# Designing a minibinder against a DUF3846 domain

The target is a DUF3846 domain-containing protein from Lachnospiraceae.

Target sequence: MNMILKDGTTIPIVDGSYTGAVVLICDTRQALIDTWAQLTPDNLTEVRITRDDDTPLNTLHGAVMDSMQVVTNPDGTLTVHFYLSETITGDVPTDAEYALAGKILLGEEV

Starting binder: SIHYFMIDFRLPRVDGSAFRLLADVDAAYGARDPEIMRKIDDDGRPFLILRVRVSVRDPIALLEFIFDQAEKYDASFLLTPLPPN

This is the structural model for those sequences.
Amino acid sequence: MNMILKDGTTIPIVDGSYTGAVVLICDTRQALIDTWAQLTPDNLTEVRITRDDDTPLNTLHGAVMDSMQVVTNPDGTLTVHFYLSETITGDVPTDAEYALAGKILLGEEV
Amino acid sequence: SIHYFMIDFRLPRVDGSAFRLLADVDAAYGARDPEIMRKIDDDGRPFLILRVRVSVRDPIALLEFIFDQAEKYDASFLLTPLPPN
């Protein structure tokens, strides 16, 4: 599965078909830093999620990075969640919306 | 330009490490509006969330610093970009 940015940058991902999250495994800190640096506002204006055979699964228009979660796995790799949303008239999530996302992410009751 | 972030560190132990982490973040970046919240995971185990707000000129340097703190305190983290003031 791949995430393809506006400039054509292709990032291998584990999952991006579930609503609001793109999940990837990075082997190193530098791999995550390099990936995160590509997620510029301009590159996020079109985000395509495809299978390895290029079957389209989703397209985000005018995406915004809401947050990034990072967990270090026992083998030293990094499990990363990019939480993306499509801008609808330029709304910014409230503190309450961030708190709810944090509760879901930290395994609190849904 | 100045970039604004909220950082949530998840700490696996309910102890003084959250205050030491807060002190380290404050020394490096000037931690604003710090919060320490006690939470319970799905297995009933307690953990802490340290939430801080920072402003930086270099987001990559901030992320490298966050990695160092996460390793030091055995923490995971959530990094949230914020609009400018």

Every structure and every effect on binding described here is a computed estimate, and none has been measured.

## The binder's second helix and fourth strand

On the binder's second helix, L63 packs against target I33, W36 and M68, while D68 forms a salt bridge with target R29. If L63->N/D68->G were the only difference from the incumbent (the best design so far, here the starting binder), would binding remain the same?

Result: No, it is predicted to fall sharply, and the mutant cannot be placed reliably on the target. Asparagine is polar for such a greasy spot, and glycine removes a charge and can loosen a helix. Either could be responsible.

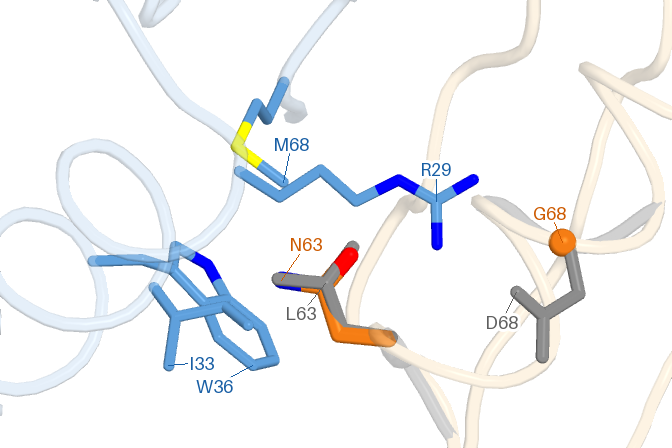
L63->N/D68->G overlaid on the incumbent's pose near target R29, I33, W36 and M68, with old side chains gray, new ones orange and target residues blue. Throughout, dashed lines are the polar contacts of just the one model drawn; the discussion ignores those that don't recur across predictions.

Binder E71, on the same helix, also pairs with target R29, and S76, on the fourth strand, rests against target V71. Up, down or flat: how does E71->D/S76->H affect binding?

Result: Down, by prediction. D71 keeps the salt bridge and H76 still meets V71, so the contacts do not explain the loss.

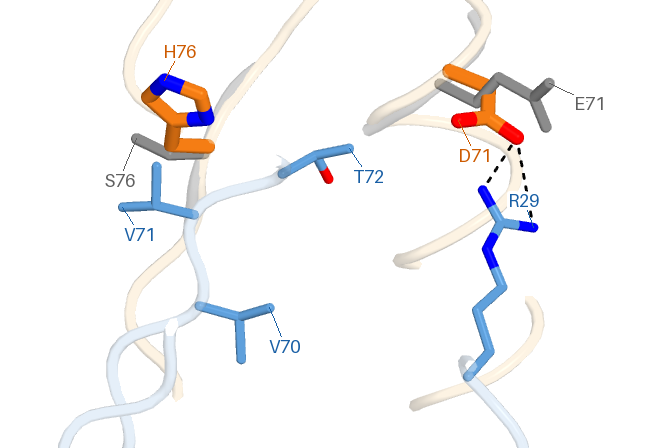
E71->D/S76->H beside target R29, V70, V71 and T72.

Binder F65 lies in the second helix but has no consistent contact with the target. Does F65->W reduce the binder's hold?

Result: No, the modelled hold is about the same. W65 finds no partner either, which probably explains why the larger ring is tolerated. The incumbent stays.

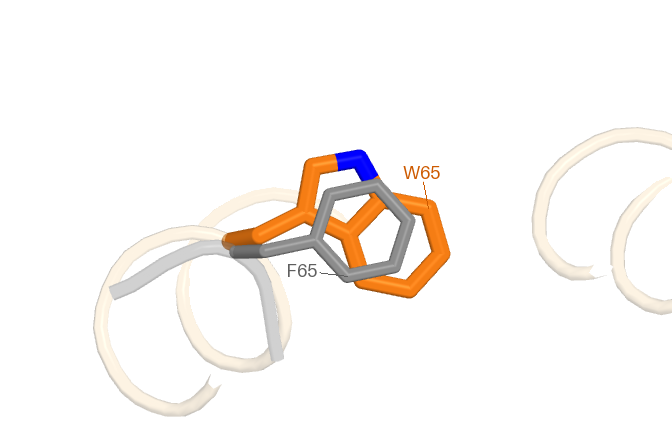
F65->W, with no target residue near enough to show.

Early in that helix, binder P59 leans on target W36, and E64 leans on target I33. Would P59->S/E64->S be a step backward?

Result: Yes, predicted binding worsens greatly. S59 still meets W36, but S64 only grazes R29 and I33. Two small polar side chains may cover this hydrophobic surface poorly, and losing proline could also alter the start of the helix.

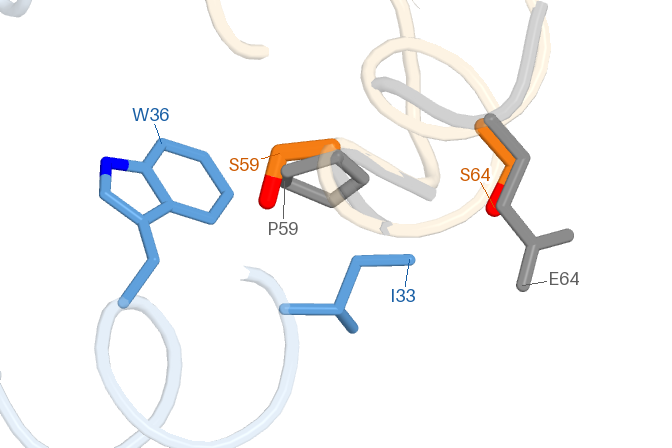
P59->S/E64->S next to target I33 and W36.

## The strand pairing and its surroundings

Binder F77, in the fourth strand, packs against target V70, and their backbones share a hydrogen bond. Does F77->N weaken or strengthen binding?

Result: It weakens predicted binding severely, leaving no trustworthy bound arrangement. Asparagine can make the same backbone bond in principle, so the likely loss is the ring's nonpolar packing beside the paired strands.

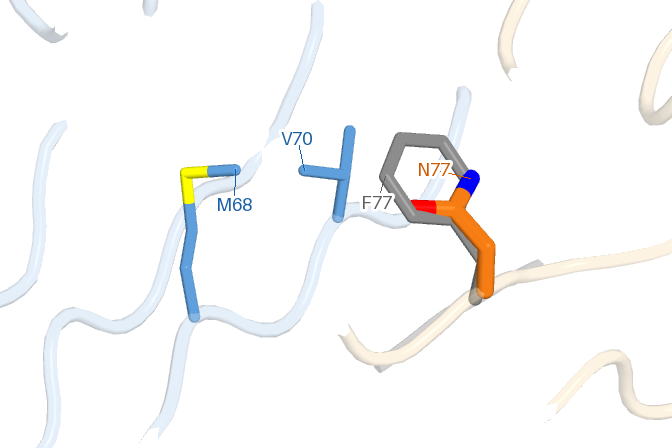
F77->N near target M68 and V70.

Farther along the strand, binder T80 sits against target S67, and P81 only brushes target M65, D66 and S67. Is binding up, down or flat after T80->Q/P81->S?

Result: Down, as modelled. Q80 still touches S67, and S81 gains a backbone hydrogen bond with D66, helped by an amide hydrogen that proline lacks. Losing proline's rigidity or threonine's preference for strands may outweigh that gain.

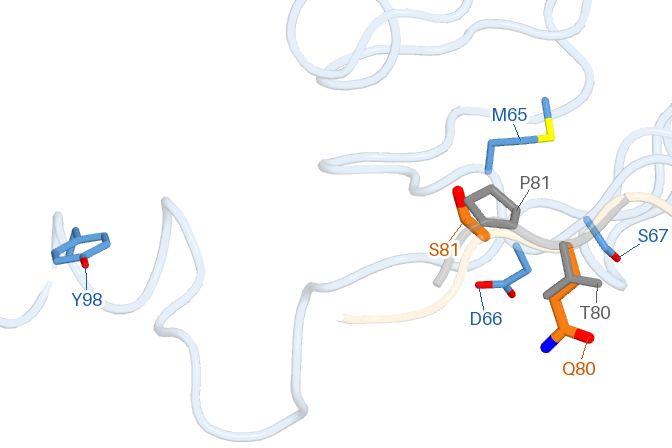
T80->Q/P81->S alongside target M65, D66, S67 and Y98.

Binder E64 contacts target I33, and F77 both bonds to and packs against target V70. Would binding remain the same with E64->Q/F77->P?

Result: No, a steep decrease is predicted, with no dependable docking. Proline removes the aromatic ring and cannot donate a backbone hydrogen bond, making it the likelier culprit, although Q64 is not tested alone.

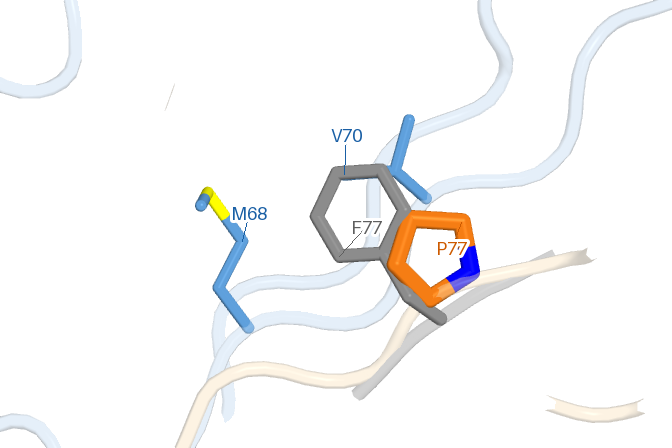
F77->P superimposed on the incumbent's pose by target M68 and V70.

Binder M6, in the first strand, makes no lasting contact with the target. Does M6->R send binding up, down or neither?

Result: Neither, the prediction is flat. R6 also stays unengaged, so its charge apparently has little to act on across the interface. The mutation is not kept.

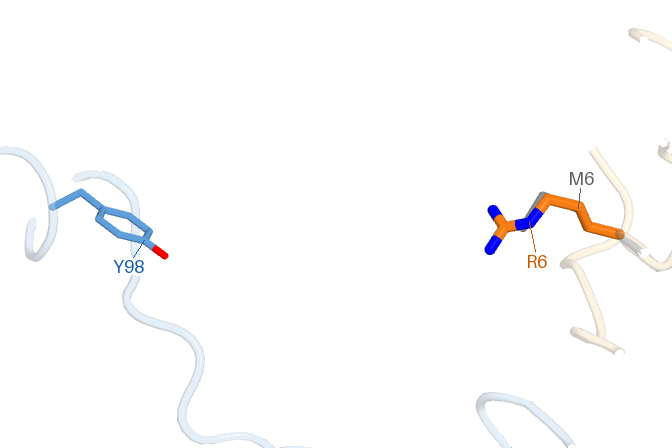
M6->R with target Y98 nearby.

Binder L63 and L79 both pack against target W36 and M68. L63 also reaches target I33, and L79 pairs its backbone with M68. Does L63->T/L79->I loosen the binder's hold?

Result: Yes, the predicted hold is much reduced, and the mutant's placement becomes uncertain. Both replacements branch close to the backbone and may fit where leucine did only with difficulty. Threonine is also shorter and more polar.

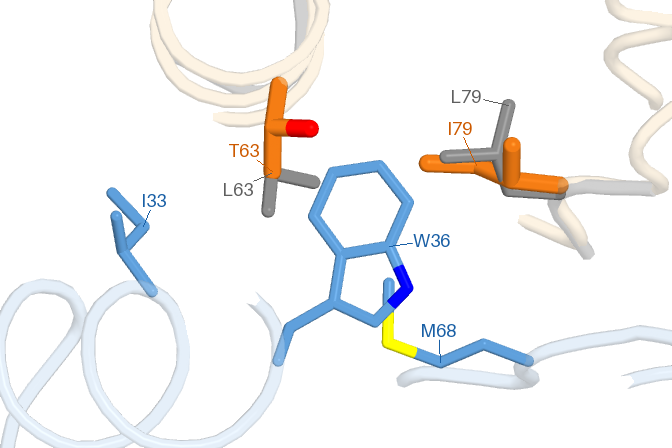
L63->T/L79->I around target I33, W36 and M68.

Binder I60, on the second helix, covers target I33 and W36, while P81 skims target M65, D66 and S67. Would I60->Q/P81->V set the binder back?

Result: Yes, computed binding worsens. Q60 keeps I33 but loses W36, while V81 gains backbone hydrogen bonds with target D66 and Y98. Lost packing on W36 is a plausible cause, though both mutants that replace P81 do worse, so the proline may matter too.

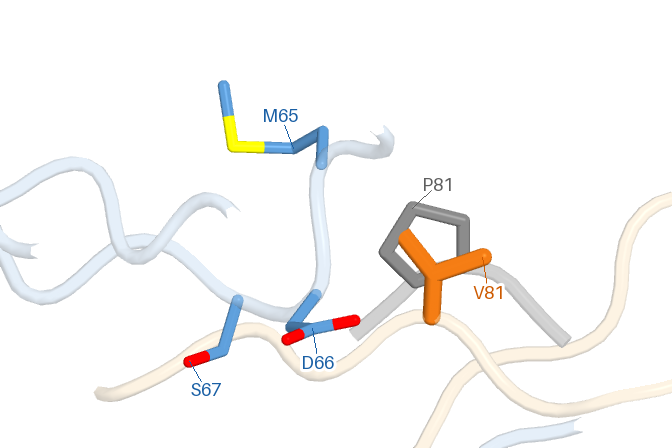
P81->V opposite target M65, D66 and S67.

## The face toward target I33 and V70

Binder L63 nestles among target I33, W36 and M68, with its neighbour E64 also against I33. Does L63->Q/E64->L strengthen or weaken binding?

Result: It weakens binding heavily in the prediction, and no convincing complex emerges. A leucine at 64 does not rescue the mutant, perhaps because it cannot fill the space that L63 occupies.

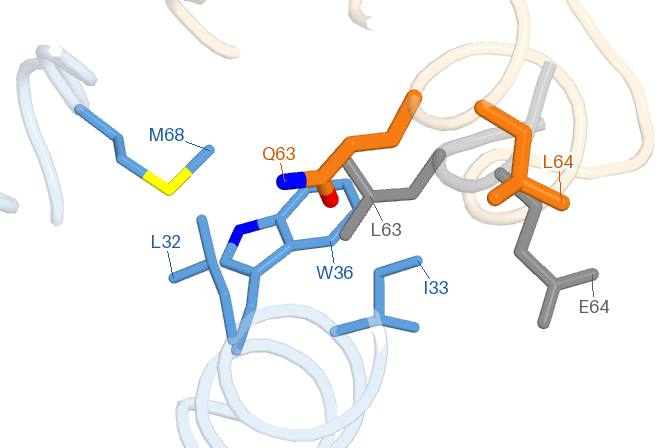
L63->Q/E64->L near target L32, I33, W36 and M68.

Binder F47, in the third strand, touches target L106. On the second helix, F67 packs against target R29, L32, I33 and L78, and makes a backbone hydrogen bond to R29. Up, down or flat after F47->Q/F67->Y?

Result: Far down, by prediction, with the binding position unresolved. Tyrosine may push a hydroxyl into a tight nonpolar pocket, but glutamine also removes a hydrophobic ring, and this mutant cannot separate the two.

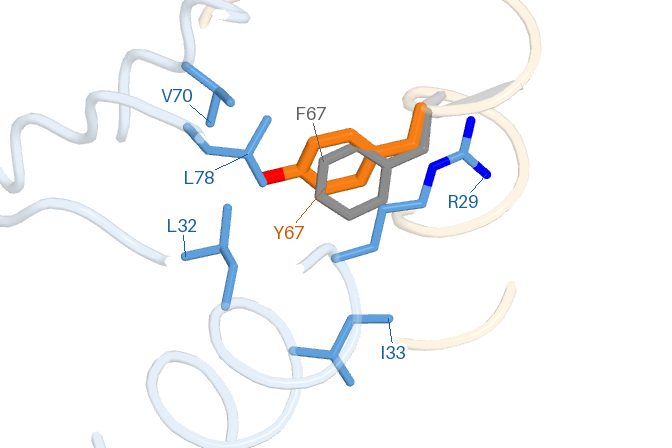
F67->Y laid over the incumbent's pose among target R29, L32, I33, V70 and L78.

Binder F67 reaches past target R29, L32 and I33 as far as target L78. If F67->L were the only change, would binding stay the same?

Result: No, it is predicted to increase, and this mutant becomes the incumbent. L67 still packs against R29, L32 and I33, though the L78 contact and the hydrogen bond to R29 drop out of this model. Leucine may simply fit more comfortably, offering a nonpolar surface with less bulk.

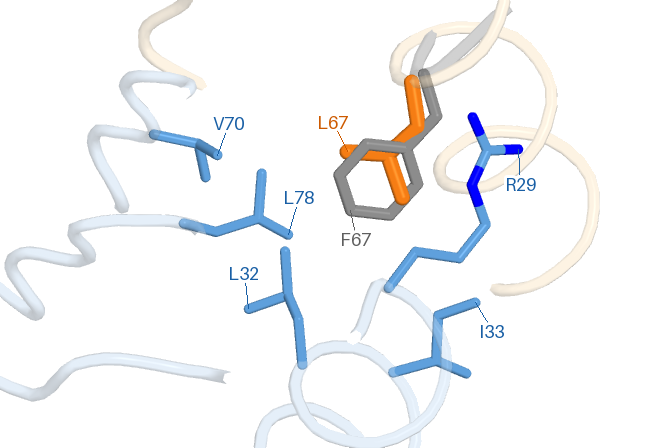
F67->L among target R29, L32, I33, V70 and L78.

Binder V56, in the third strand, has no regular partner on the target. Up, down or flat: what does V56->T do to binding?

Result: Flat, as computed against the new incumbent. Threonine resembles valine in shape and likewise stays clear of the target. V56 is retained.

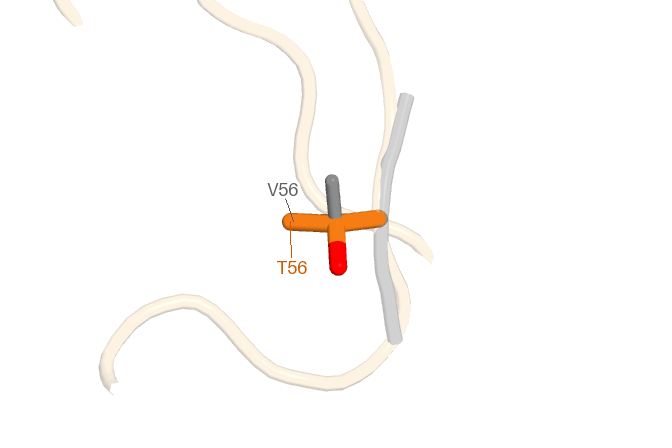
V56->T, with no target residue in drawing range.

Binder E64 lies against target I33, and F77 packs and pairs with target V70. Does E64->D/F77->W reduce the hold on the target?

Result: Yes, the modelled hold is greatly reduced. The shorter D64 scarcely reaches I33. W77 keeps its V70 contacts and adds target M68, but binder L79 loses its own packing on M68. The larger ring may crowd out that neighbour, though the aspartate could share the blame.

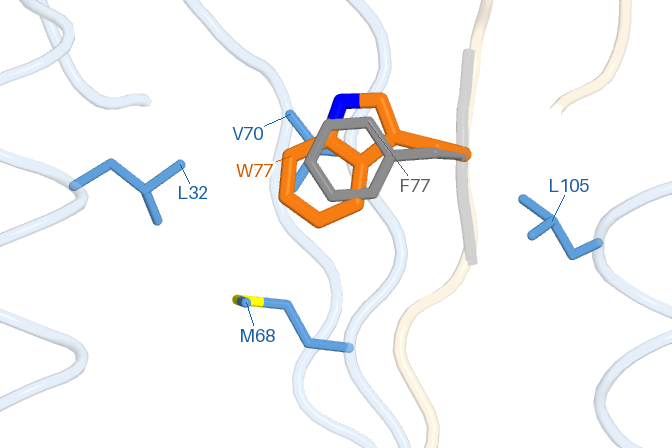
E64->D/F77->W, showing position 77 by target L32, M68, V70 and L105, with the earlier binder overlaid on the new pose.

## The outer positions and the W36 patch

G16 and F19 belong to the binder's first helix, and neither keeps contact with the target. Would G16->D/F19->N be a step backward?

Result: No, it is a predicted step forward, and both mutations join L67 in the incumbent. Neither D16 nor N19 engages the target, so contacts offer no explanation. An effect on the binder's own fold is possible, and neither mutation can be credited alone.

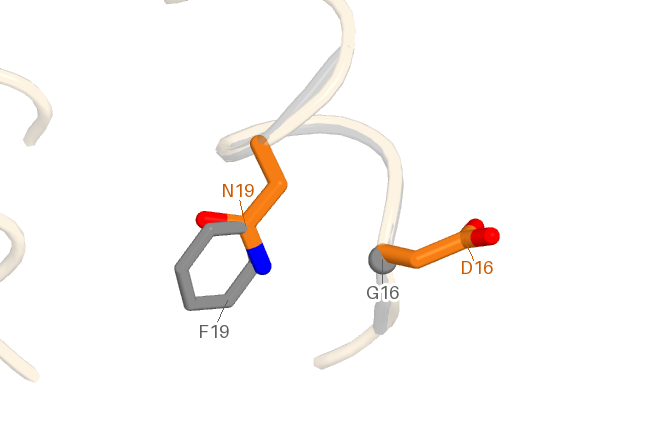
G16->D/F19->N, with the earlier binder overlaid on the new pose and no target residue close enough to show.

Binder K39, in the second strand, makes only glancing contact with target E108. Does K39->M weaken or strengthen binding?

Result: Neither, predicted binding is steady. M39 loses that faint contact, suggesting the opposite charges contribute little here. The incumbent keeps K39.

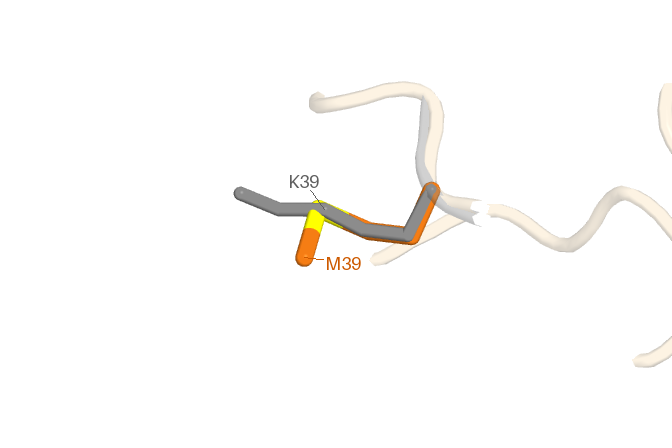
K39->M, with the earlier binder superimposed on the new pose and no target residue nearby.

Binder L63 still packs against target I33, W36 and M68. Is binding up, down or flat after L63->Q alone?

Result: Down by a large margin in the prediction. Q63 touches I33 and W36 but loses M68, and its amide is probably costly to bury. This single mutation suggests that losing L63 also helps explain the earlier mutants carrying asparagine, threonine or glutamine there.

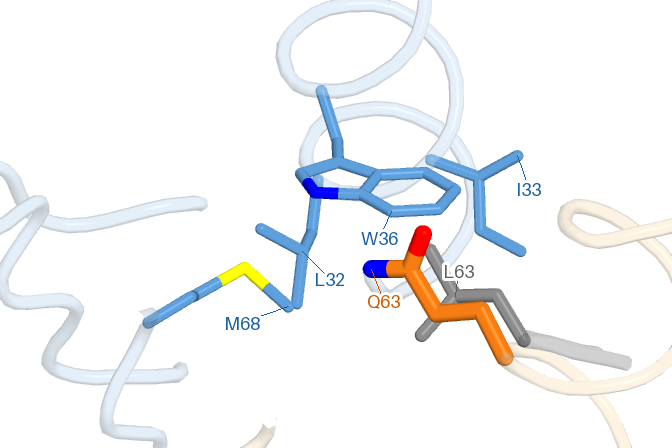
L63->Q facing target L32, I33, W36 and M68.

In the incumbent, binder F47 only just reaches target L106. With F47->V as the sole difference, would binding remain the same?

Result: Yes, it is predicted to stay about level, and the mutation is not adopted. V47 has no persistent target contact, so the ring seems dispensable. That points toward tyrosine as the problem in F47->Q/F67->Y, although valine is not glutamine and the incumbent has changed since then.

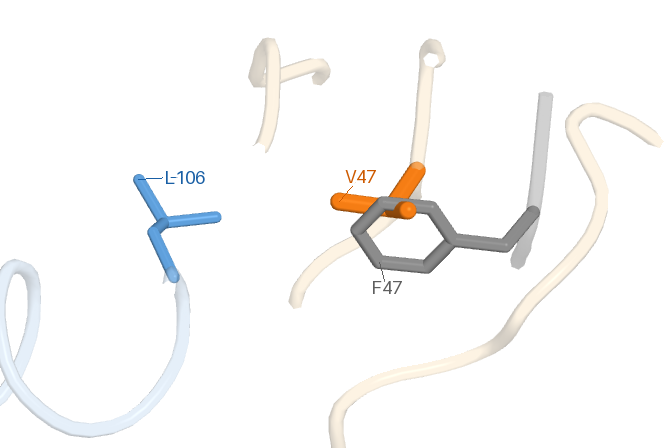
F47->V near target L106.

## What this target wants from a binder

The best design overall carries G16->D/F19->N/F67->L. Its predicted binding is far better than the starting binder's, and its interface is modelled with confidence.

Final binder: SIHYFMIDFRLPRVDDSANRLLADVDAAYGARDPEIMRKIDDDGRPFLILRVRVSVRDPIALLEFILDQAEKYDASFLLTPLPPN

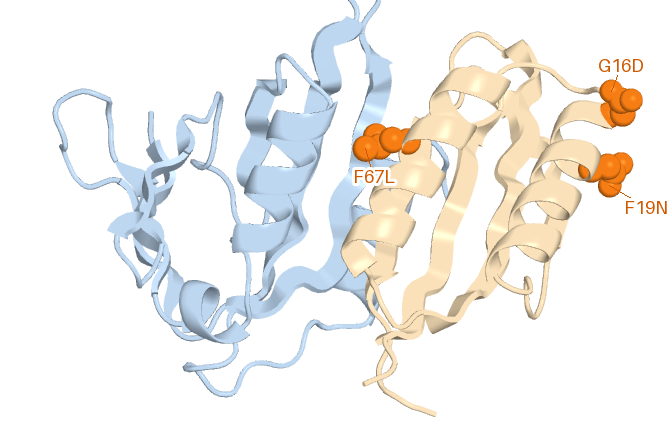
The final complex, with the target pale blue, the binder pale orange and side chains that differ from the start as orange spheres.

The predictions favor a hydrophobic cover over target I33, W36 and M68, supplied by binder F5, P59, I60, L63 and L79. Leucine at 63 has the clearest support, since every mutant with a polar residue there fares far worse. At 67, against target R29, L32 and I33, leucine is preferred to phenylalanine, and the final model again shows its backbone hydrogen bond to R29.

They also favor keeping the strand pairing of binder F77 with target V70 and binder L79 with target M68, supported by packing from binder S76 and L78. Phenylalanine is the best residue tried at 77. Asparagine there is damaging by itself, and proline and tryptophan appear only in much poorer double mutants.

Binder D68 and E71 supply acidic partners for target R29, and the long E64 side chain lies against target I33. Keeping them is the cautious choice, though none is tested alone. Away from the contacts, the predictions favor D16 and N19 together and are indifferent to the mutations tried singly at 6, 39, 47, 56 and 65. Above all, they argue against polar side chains in the hydrophobic centre, and against trading established packing for extra hydrogen bonds at the edge.